# Editing a nanobody against a Pediococcus acetyltransferase

The target is an acetyltransferase family protein from Pediococcus claussenii.

Target sequence: MEKQTILAEKQIIKTKRLLLRPVRLDDAKDMYEYTSNPDVVRYTTMTTATSVKQTYDGIAEFFIANPVGKWGIESLAEERLIGTIDLRLDSNNNAAEIGYALNEKFWGNGFMPEAASVVLKLGFEELKLHRIYAVHDIDNPNSGRVMKKIGMQKEGVLREAAYIKNRYINHCVHSILSTEYFGKNV

Starting nanobody, numbered sequentially along the chain: QVQLQESGGGLVQAGGSLRLSCAASGRIFSGYIVGWFRQAPGKEREFVAAISLGSGNTNYADSVKGRFTISRDNAKNTVYLQMNSLKPEDTAVYYCAAAESYSLDVRYRYWGQGTQVTVSS

The predicted pose of the binder on its target:
Amino acid sequence: MEKQTILAEKQIIKTKRLLLRPVRLDDAKDMYEYTSNPDVVRYTTMTTATSVKQTYDGIAEFFIANPVGKWGIESLAEERLIGTIDLRLDSNNNAAEIGYALNEKFWGNGFMPEAASVVLKLGFEELKLHRIYAVHDIDNPNSGRVMKKIGMQKEGVLREAAYIKNRYINHCVHSILSTEYFGKNV
Amino acid sequence: QVQLQESGGGLVQAGGSLRLSCAASGRIFSGYIVGWFRQAPGKEREFVAAISLGSGNTNYADSVKGRFTISRDNAKNTVYLQMNSLKPEDTAVYYCAAAESYSLDVRYRYWGQGTQVTVSS
């Protein structure tokens, strides 16, 4: 509850190149650009988006209806939405899961590590979390690279842990502990 | 938060039909995928069918294709699994599950408690 209040107060976070902010309805065209790309959504439960209208409705229903802990990633240079990042509290364990998507056109420029780093800072320094973790399909190589760049350690692979898109997938889990974030023994 | 409740299971003779319902207590919407899974005694849980609530696209396991139909009723916040031409090997506990697509998740995050389907020969 106190952590939810802090998240609600942190709707805007600025980095060197990015503005993390609430997703807006007028982001629909920019969001559709990457959610309609099968390569972006291949390793997730998300069905490839088929229209800007579908994306517009999804913004209203998912992002605007439940905005706490969800940020659109705006490029300051491009003045447009290039992705999303979220932090989902696991309050019983004083932990959270981080998730994200980035438009493929902006991969390879360190944007997602930059966005994730300020979300980790919020999580450890203001929310006082013990642990932040991420789960991805082991076959998705891009997620593992981002996790390593922000200081997460690979914990392991949960073999055939989910069935999505007509196949069993292996979950790769990365995490970072508060002692690792604040300490030099990582 | 989304809570899911299955209903409509029961005992049916081979060749018969059942319709399962998955009622959501939270709102499900265009950014959700809803799926049905099943688990027979001593077996791993397996995928049955799914529907993307945004696109309407459906997917079916090969073992049920042509016999099962997944659908939704937006007014009732409910997803259905129509099961026709039932076989004894369809005997299982059937679970509905939901995933939020816009977080690019890798799992169905919300699960119902399951409903038993028994197909007698």
């Amino acid at each position: 509850m106190e952590k939810q209040t802090i998240l609600a107060e942190k709707q805007i976070i600025k980095t060197k190149r990015l503005l993390l902010r609430p997703v807006r309805l007028d982001d629909a065209k920019d969001m559709y650009e990457y959610t309609s790309n099968p390569d972006v959504v291949r390793y997730t439960t998300m069905t490839t988006a088929t229209s800007v209208k579908q994306t517009y409705d999804g913004i209203a229903e998912f992002f605007i209806a439940n905005p706490v802990g969800k940020w659109g990633i705006e490029s300051l240079a491009e003045e447009r939405l290039i992705g999303t990042i979220d932090l989902r509290l696991d309050s019983n364990n004083n932990a959270a899961e981080i998730g994200y998507a980035l438009n493929e056109k902006f991969w390879g420029n360190g944007f997602m590590p930059e966005a994730a780093s300020v979300v980790l800072k919020l999580g450890f320094e203001e929310l006082k979390l013990h642990r932040i973790y991420a789960v991805h399909d082991i076959d998705n190589p891009n997620s593992g690279r981002v996790m390593k760049k922000i200081g997460m350690q690979k914990e392991g692979v949960l073999r055939e842990a989910a069935y999505i898109k007509n196949r069993y997938i292996n979950h790769c889990v990365h995490s970072i502990l508060s002692t690792e974030y604040f300490g030099k023994n990582v | 938060q989304v809570q899911l409740q299955e209903s409509g299971g029961g005992l049916v003779q081979a060749g018969g039909s059942l319709r399962l319902s998955c009622a959501a207590s939270g709102r499900i919407f265009s950014g959700y995928i809803v799926g049905w899974f099943r688990q027979a005694p001593g077996k791993e849980r397996e995928f049955v069918a799914a529907i993307s609530l945004g696109s309407g696209n459906t997917n079916y396991a090969d073992s049920v294709k042509g016999r099962f139909t997944i659908s939704r009723d937006n007014a009732k916040n409910t997803v259905y699994l129509q099961m026709n031409s039932l076989k004894p090997e369809d005997t299982a506990v059937y679970y509905c599950a939901a995933a939020e697509s816009y977080s690019l998740d890798v799992r169905y995050r919300y699960w119902g408690q399951g409903t038993q389907v028994t197909v007698s020969s």

All structures and effects on binding described here are predictions from computer models, not measurements.

## Round 1

Q: Binder S52 in CDR2 grazes target T47, and binder S101 in CDR3 rests against target M46. What does S52->T/S101->T do?

A: Predicted binding is about the same, so the starting sequence remains the working design. Both threonines keep the old contacts, suggesting that the added methyl groups are tolerated. Binder Y102 gains a hydrogen bond to the backbone of target Q54, while binder S30 loses its backbone bond to target E61.

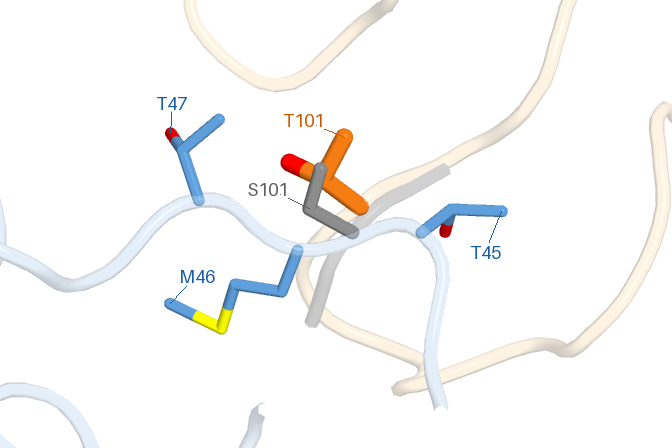
Binder S101->T beside target T45, M46 and T47, with the old side chain gray, the new one orange and target residues blue. Only one of the repeated predictions is pictured each time, with dashes for its possible hydrogen bonds; the text counts only contacts that most of the models share.

## Round 2

Q: Binder N59 lightly touches target N166. Binder R107 forms a salt bridge with target E97 and lies against V135 and H171. How does N59->Y/R107->F fare?

A: It is predicted to bind far worse and is dropped. No reliable pose emerges. Phenylalanine cannot pair with the charge of target E97, a likely cause, although the CDR2 edit may contribute.

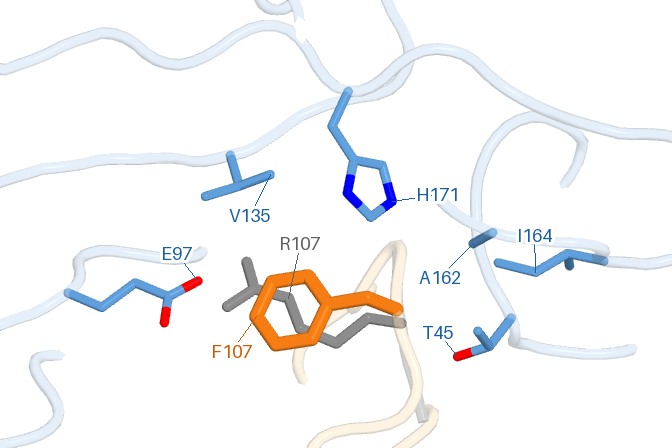
Binder R107->F near target E97, V135 and H171.

## Round 3

Q: Binder E100 in CDR3 leans on F62 in a target helix. What follows from shortening it with E100->D?

A: Predicted binding hardly moves, and the working design stays. D100 still meets target F62 and adds a backbone hydrogen bond to target T45, while binder S30 loses its backbone bond to target E61. The extra length of glutamate seems dispensable.

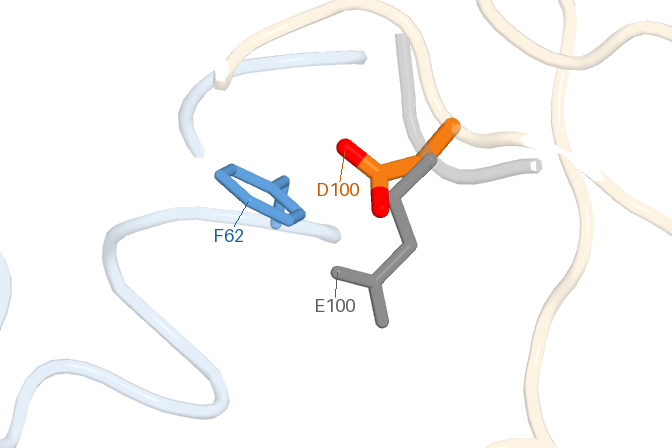
Binder E100->D beside target F62.

## Round 4

Q: Binder R109 in CDR3 sits near two target strand residues, pairing with E97 and facing the like charge of R88. What does the charge reversal R109->E do?

A: The variant is predicted to bind far worse and is discarded. It cannot be placed with confidence. Glutamate might suit target R88, but trading attraction to E97 for repulsion probably matters more.

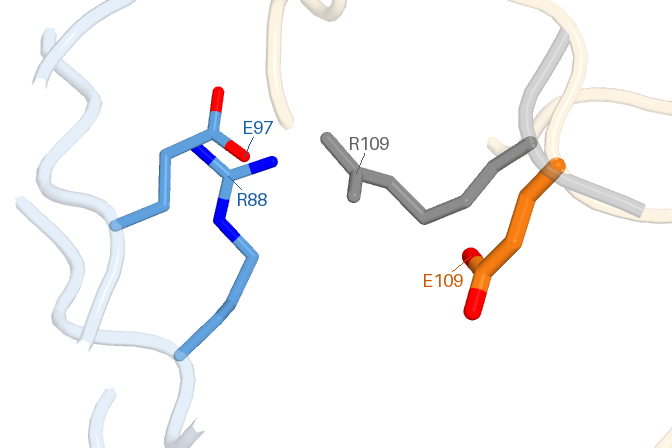
Binder R109->E with target R88 and E97.

## Round 5

Q: Binder F29 in CDR1 lies against target E61, and binder Y108 in CDR3 brushes target Y163. What comes of F29->Y/Y108->M?

A: This pair is predicted to bind worse, and the working design is unchanged. One edit adds a hydroxyl and the other removes a ring, but with no dependable pose and both made together, this round cannot separate their effects.

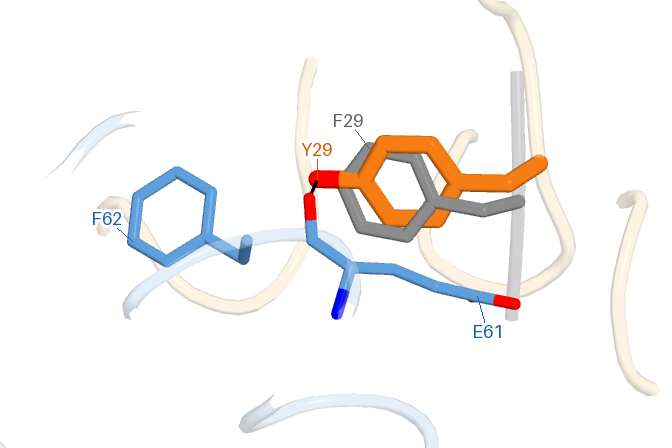
Binder F29->Y beside target E61 and F62.

## Round 6

Q: Binder F29 and E100 touch the neighboring target helix residues E61 and F62, respectively. How does F29->T/E100->D compare?

A: It is predicted to bind about as well and is not adopted. Both contacts survive, and the D100 backbone bonds to target T45. Binder L104 picks up target Y100, while binder Y102 leaves target M46. Position 29 apparently can do without a ring.

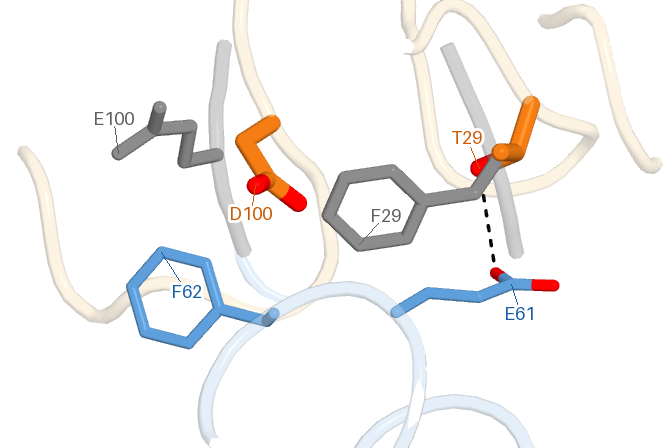
Binder F29->T/E100->D with target E61 and F62.

## Round 7

Q: Binder V106 nestles against target V135, H136 and H171, its backbone hydrogen-bonded to H171. Binder Y108 just reaches target Y163. What happens with V106->I/Y108->K?

A: The design is predicted to bind far worse, so neither edit stays. Its pose is uncertain. Isoleucine may crowd the target strands, lysine may be a poor substitute for the ring, or both.

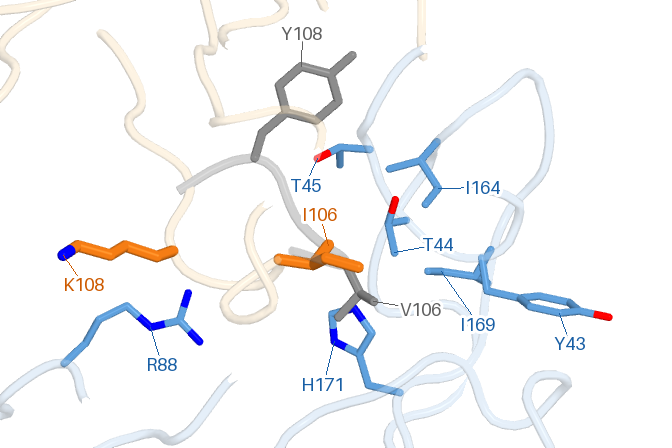
Binder V106->I/Y108->K laid onto the working design's pose, near target T45, R88, I164 and H171.

## Round 8

Q: Binder S52 skims target T47, and binder R109 pairs with target E97 close to R88. What is the effect of S52->V/R109->D?

A: Predicted to bind far worse, the variant is set aside. There is no trustworthy pose, but the result echoes round 4: an acid at binder position 109 probably repels target E97. The valine's share is unknown.

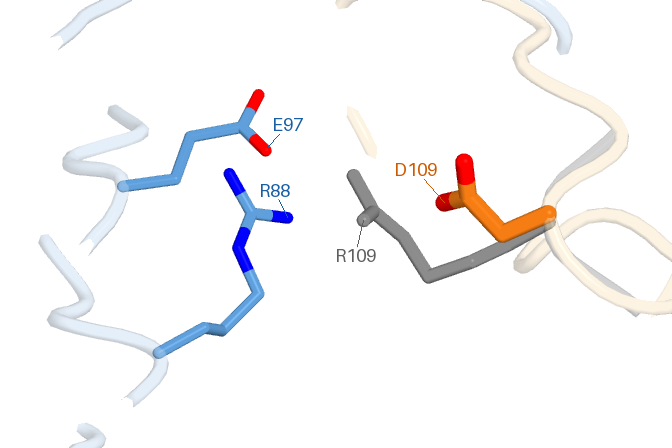
Binder R109->D overlaid on the working design's pose, with target R88 and E97.

## Round 9

Q: Binder I33 in CDR1 touches target loop residues T45 and M46. Binder D105 hydrogen-bonds through its backbone to T45, near the like charge of target E97. What does I33->V/D105->N do?

A: It is predicted to bind far worse and is rejected, with no convincing pose. Neutralizing D105 might ease repulsion from E97, but the acid may also balance nearby positive charges such as target R88. Trimming I33 could separately weaken contact with the loop.

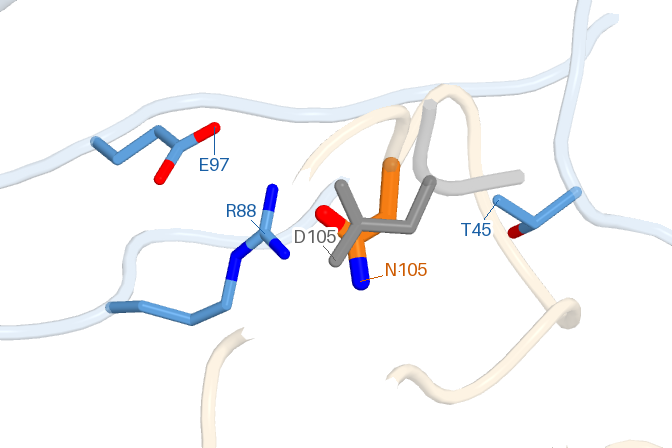
Binder D105->N among target T45, R88 and E97.

## Round 10

Q: The backbone of binder D105 bonds to target T45. What happens with D105->P alone?

A: The proline variant is predicted to bind far worse and is not kept. Its placement is unresolved. Proline removes the charge, lacks a backbone NH and restricts loop shape, any of which could disturb this part of CDR3.

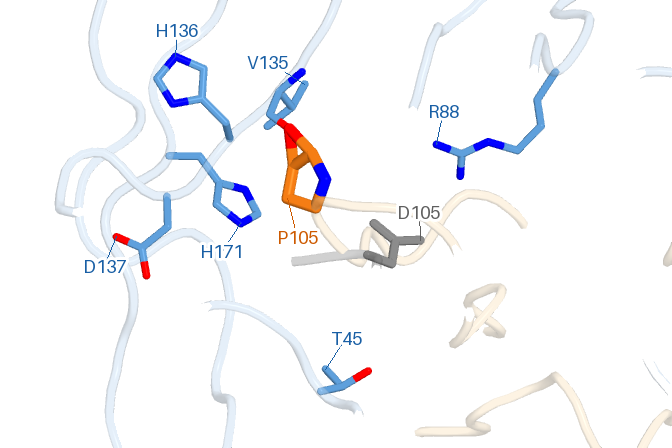
Binder D105->P near target T45, R88, V135 and H171.

## Round 11

Q: In CDR2, binder S55 grazes target T47 and Q54, while binder N57 has no lasting target contact. How does S55->K/N57->S fare?

A: Predicted binding is essentially unchanged, as is the working design. K55 brushes target T50, and S57 stays free. Binder F47, S101 and S103 gain backbone hydrogen bonds to target Y168, T47 and T45, respectively. Losses between binder S30, I33 and S101 and target E61, T45 and M46 may offset these.

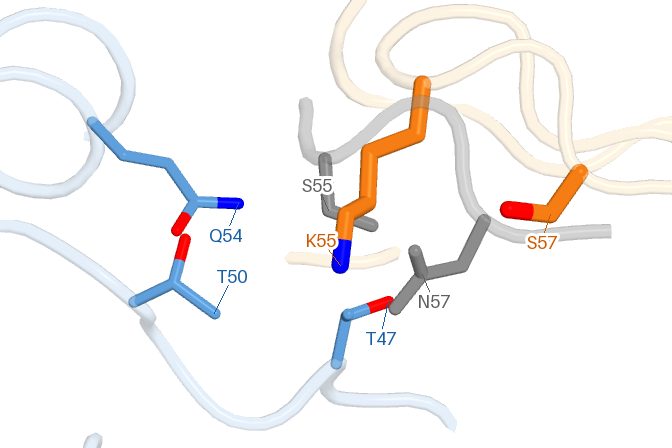
Binder S55->K/N57->S with target T47, T50 and Q54.

## Round 12

Q: Binder N57 makes no steady contact, and binder R109 bridges to target E97 beside R88. What results from N57->S/R109->Y?

A: The pair is predicted to bind worse and is left behind, without a reliable pose. Since N57->S is tolerated in round 11, losing the salt bridge is the likelier cause. The setback is smaller than with either acid, perhaps because tyrosine does not repel E97.

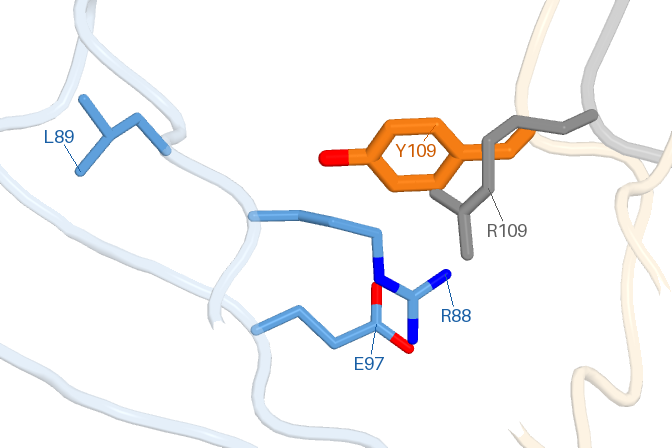
Binder R109->Y near target R88, L89 and E97.

## Round 13

Q: Binder F29 rests on target E61, and binder R107 meets target E97, V135 and H171. What does F29->N/R107->N bring?

A: This variant is predicted to bind far worse and is dropped. Its contacts cannot be read with confidence. Position 29 accepts a small polar residue in round 6, so suspicion falls mainly on losing the charge and reach of R107.

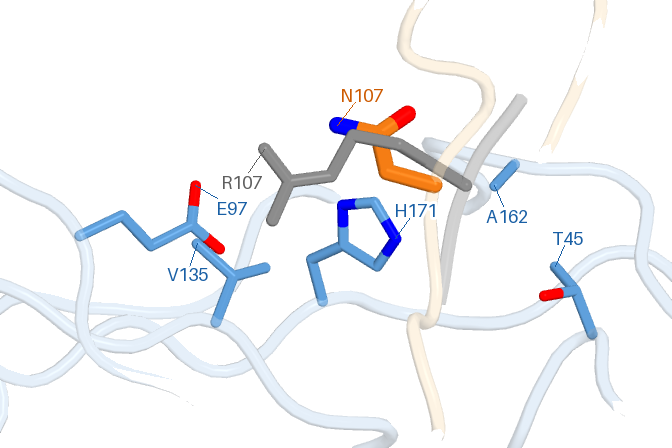
Binder R107->N near target E97, V135 and H171.

## Round 14

Q: Binder F29 contacts E61 on the target helix. What does F29->Y do by itself?

A: It is predicted to bind better and becomes the working design. Y29 keeps the E61 contact, while binder S103 gains contact with target F62 and a backbone hydrogen bond to target R88. Binder S30 loses a hydrogen bond to E61, and binder I33 leaves target T45.

The hydroxyl shows no bond of its own, so the benefit may come from the loops settling differently. This result also points to Y108->M as the liability in round 5.

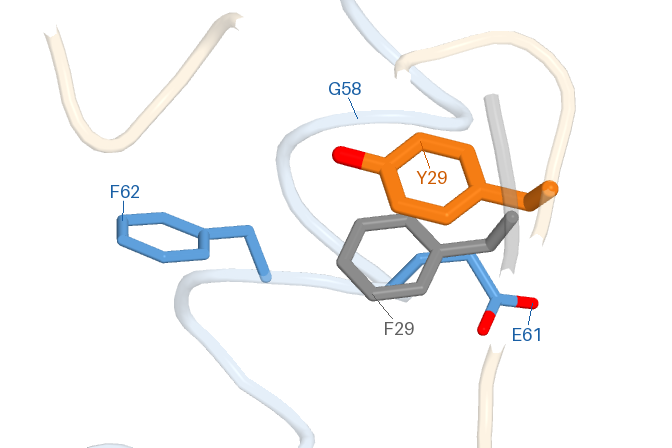
Binder F29->Y beside target G58, E61 and F62.

## Round 15

Q: Binder A99, near the start of CDR3, sits against target T45. What happens when A99->L enlarges it?

A: The design is predicted to bind far worse, so the working design keeps alanine. No dependable pose is found. The larger side chain may be hard to accommodate with the surrounding loops as they stand.

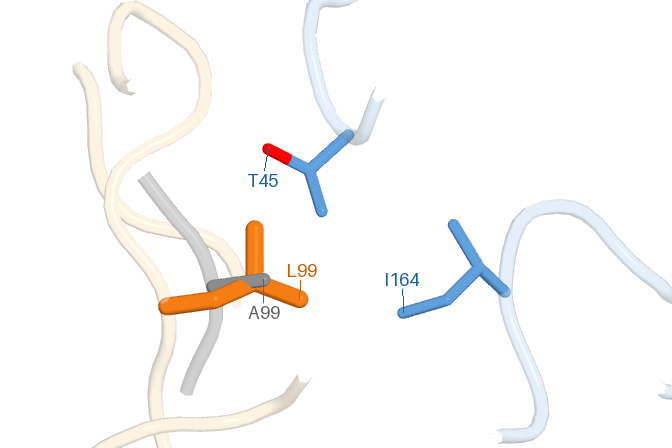
Binder A99->L with target T45 and I164.

## Round 16

Q: Binder E100 touches target F62 and now bonds through its backbone to target T45. Binder Y102 lies among target M31, M46, G58, F62 and F63. How does E100->D/Y102->W compare?

A: The pair is predicted to bind better, and both edits are carried forward. D100 preserves the old contacts. W102 gives up target F63 but keeps the rest and reaches Q54 and T55, while binder L104 loses target A101.

The broader ring plausibly covers this largely nonpolar patch more fully. The neutral result for E100->D in round 3 supports that reading, though on an earlier design.

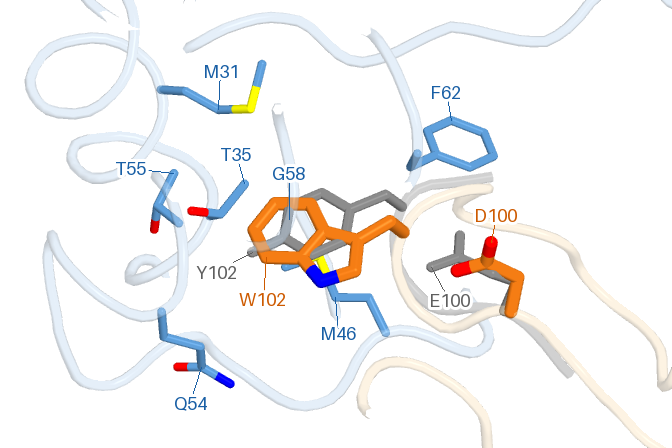
Binder E100->D/Y102->W among target M31, M46, Q54, T55, G58 and F62.

## Round 17

Q: Binder Y108 makes only glancing contact with target Y163. What is the effect of Y108->T?

A: With threonine, the nanobody is predicted to bind far worse, and Y108 stays. The pose is uncertain, and the slight original contact does not explain so large a loss. The ring may support the shape of CDR3, which would also fit rounds 5 and 7.

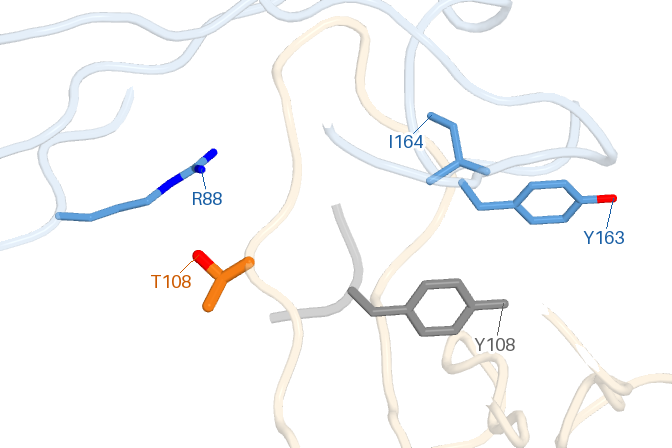
Binder Y108->T laid onto the working design's pose, with target R88, Y163 and I164.

## Round 18

Q: Binder L53 in CDR2 has no persistent target contact, and binder A99 touches target T45. What comes of L53->W/A99->L?

A: The combination is predicted to bind better and becomes the working design. W53 makes no steady target contact, and L99 still meets T45. Binder S101 gains backbone hydrogen bonds to target T45 and M46, suggesting a closer fit along that loop.

Compared with round 15, leucine now has W53, D100 and W102 for company. Any of these might help accommodate it, and neither new edit can take the credit alone.

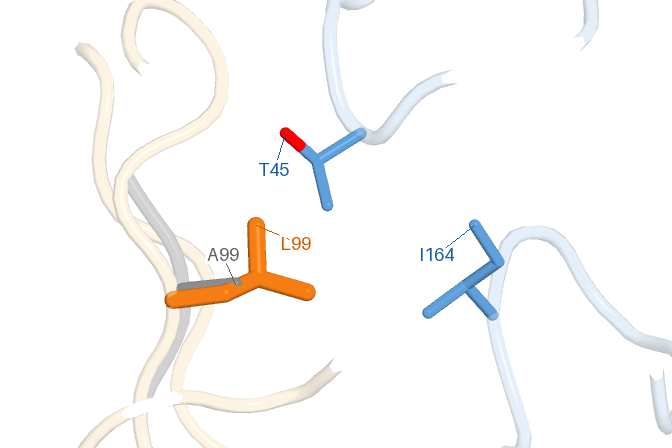
Binder A99->L beside target T45 and I164.

## The final design

The best design overall is that of round 18, carrying F29->Y/L53->W/A99->L/E100->D/Y102->W. It is predicted to bind far better than the starting nanobody, and its interface is modelled with confidence.

Final sequence: QVQLQESGGGLVQAGGSLRLSCAASGRIYSGYIVGWFRQAPGKEREFVAAISWGSGNTNYADSVKGRFTISRDNAKNTVYLQMNSLKPEDTAVYYCAALDSWSLDVRYRYWGQGTQVTVSS

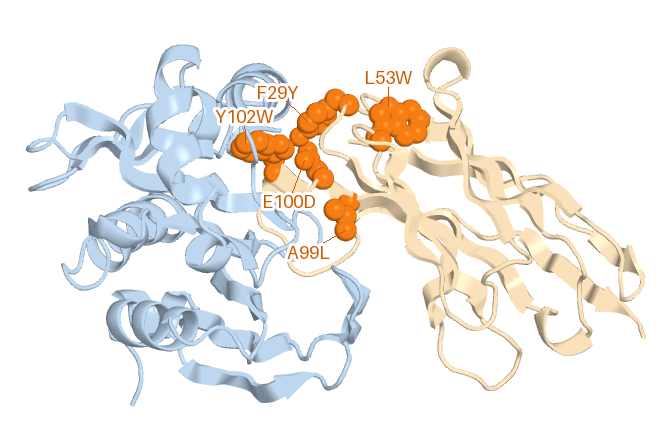
The whole final complex, with the target pale blue, the binder pale orange and side chains that differ from the start as orange spheres.

## What this target wants from a binder

The predictions favor an interface carried by CDR3. A large aromatic residue at binder position 102, preferably tryptophan, suits the patch around target M31, M46, G58 and F62. Arginines at binder positions 107 and 109 pair with target E97. The backbones of binder S101 and D105 hold the target loop at T45 and M46, and in the final model D105 also forms a salt bridge with target R88. Compact binder V106 fits against target V135, H136 and H171.

Around this core, the predictions prefer tyrosine at binder position 29, next to target E61, which also pairs with binder R27. Framework residues F37 and F47 supply aromatic contact with target Y163. Either acid serves at binder position 100, whereas L99 is favored only in the design that also has W53, D100 and W102.

The predictions argue against removing either CDR3 arginine, placing an acid at binder position 109 or putting proline at 105. They also disfavor replacing binder Y108, however little of the target it touches. V106->I and D105->N merit caution, although each appears only alongside another edit.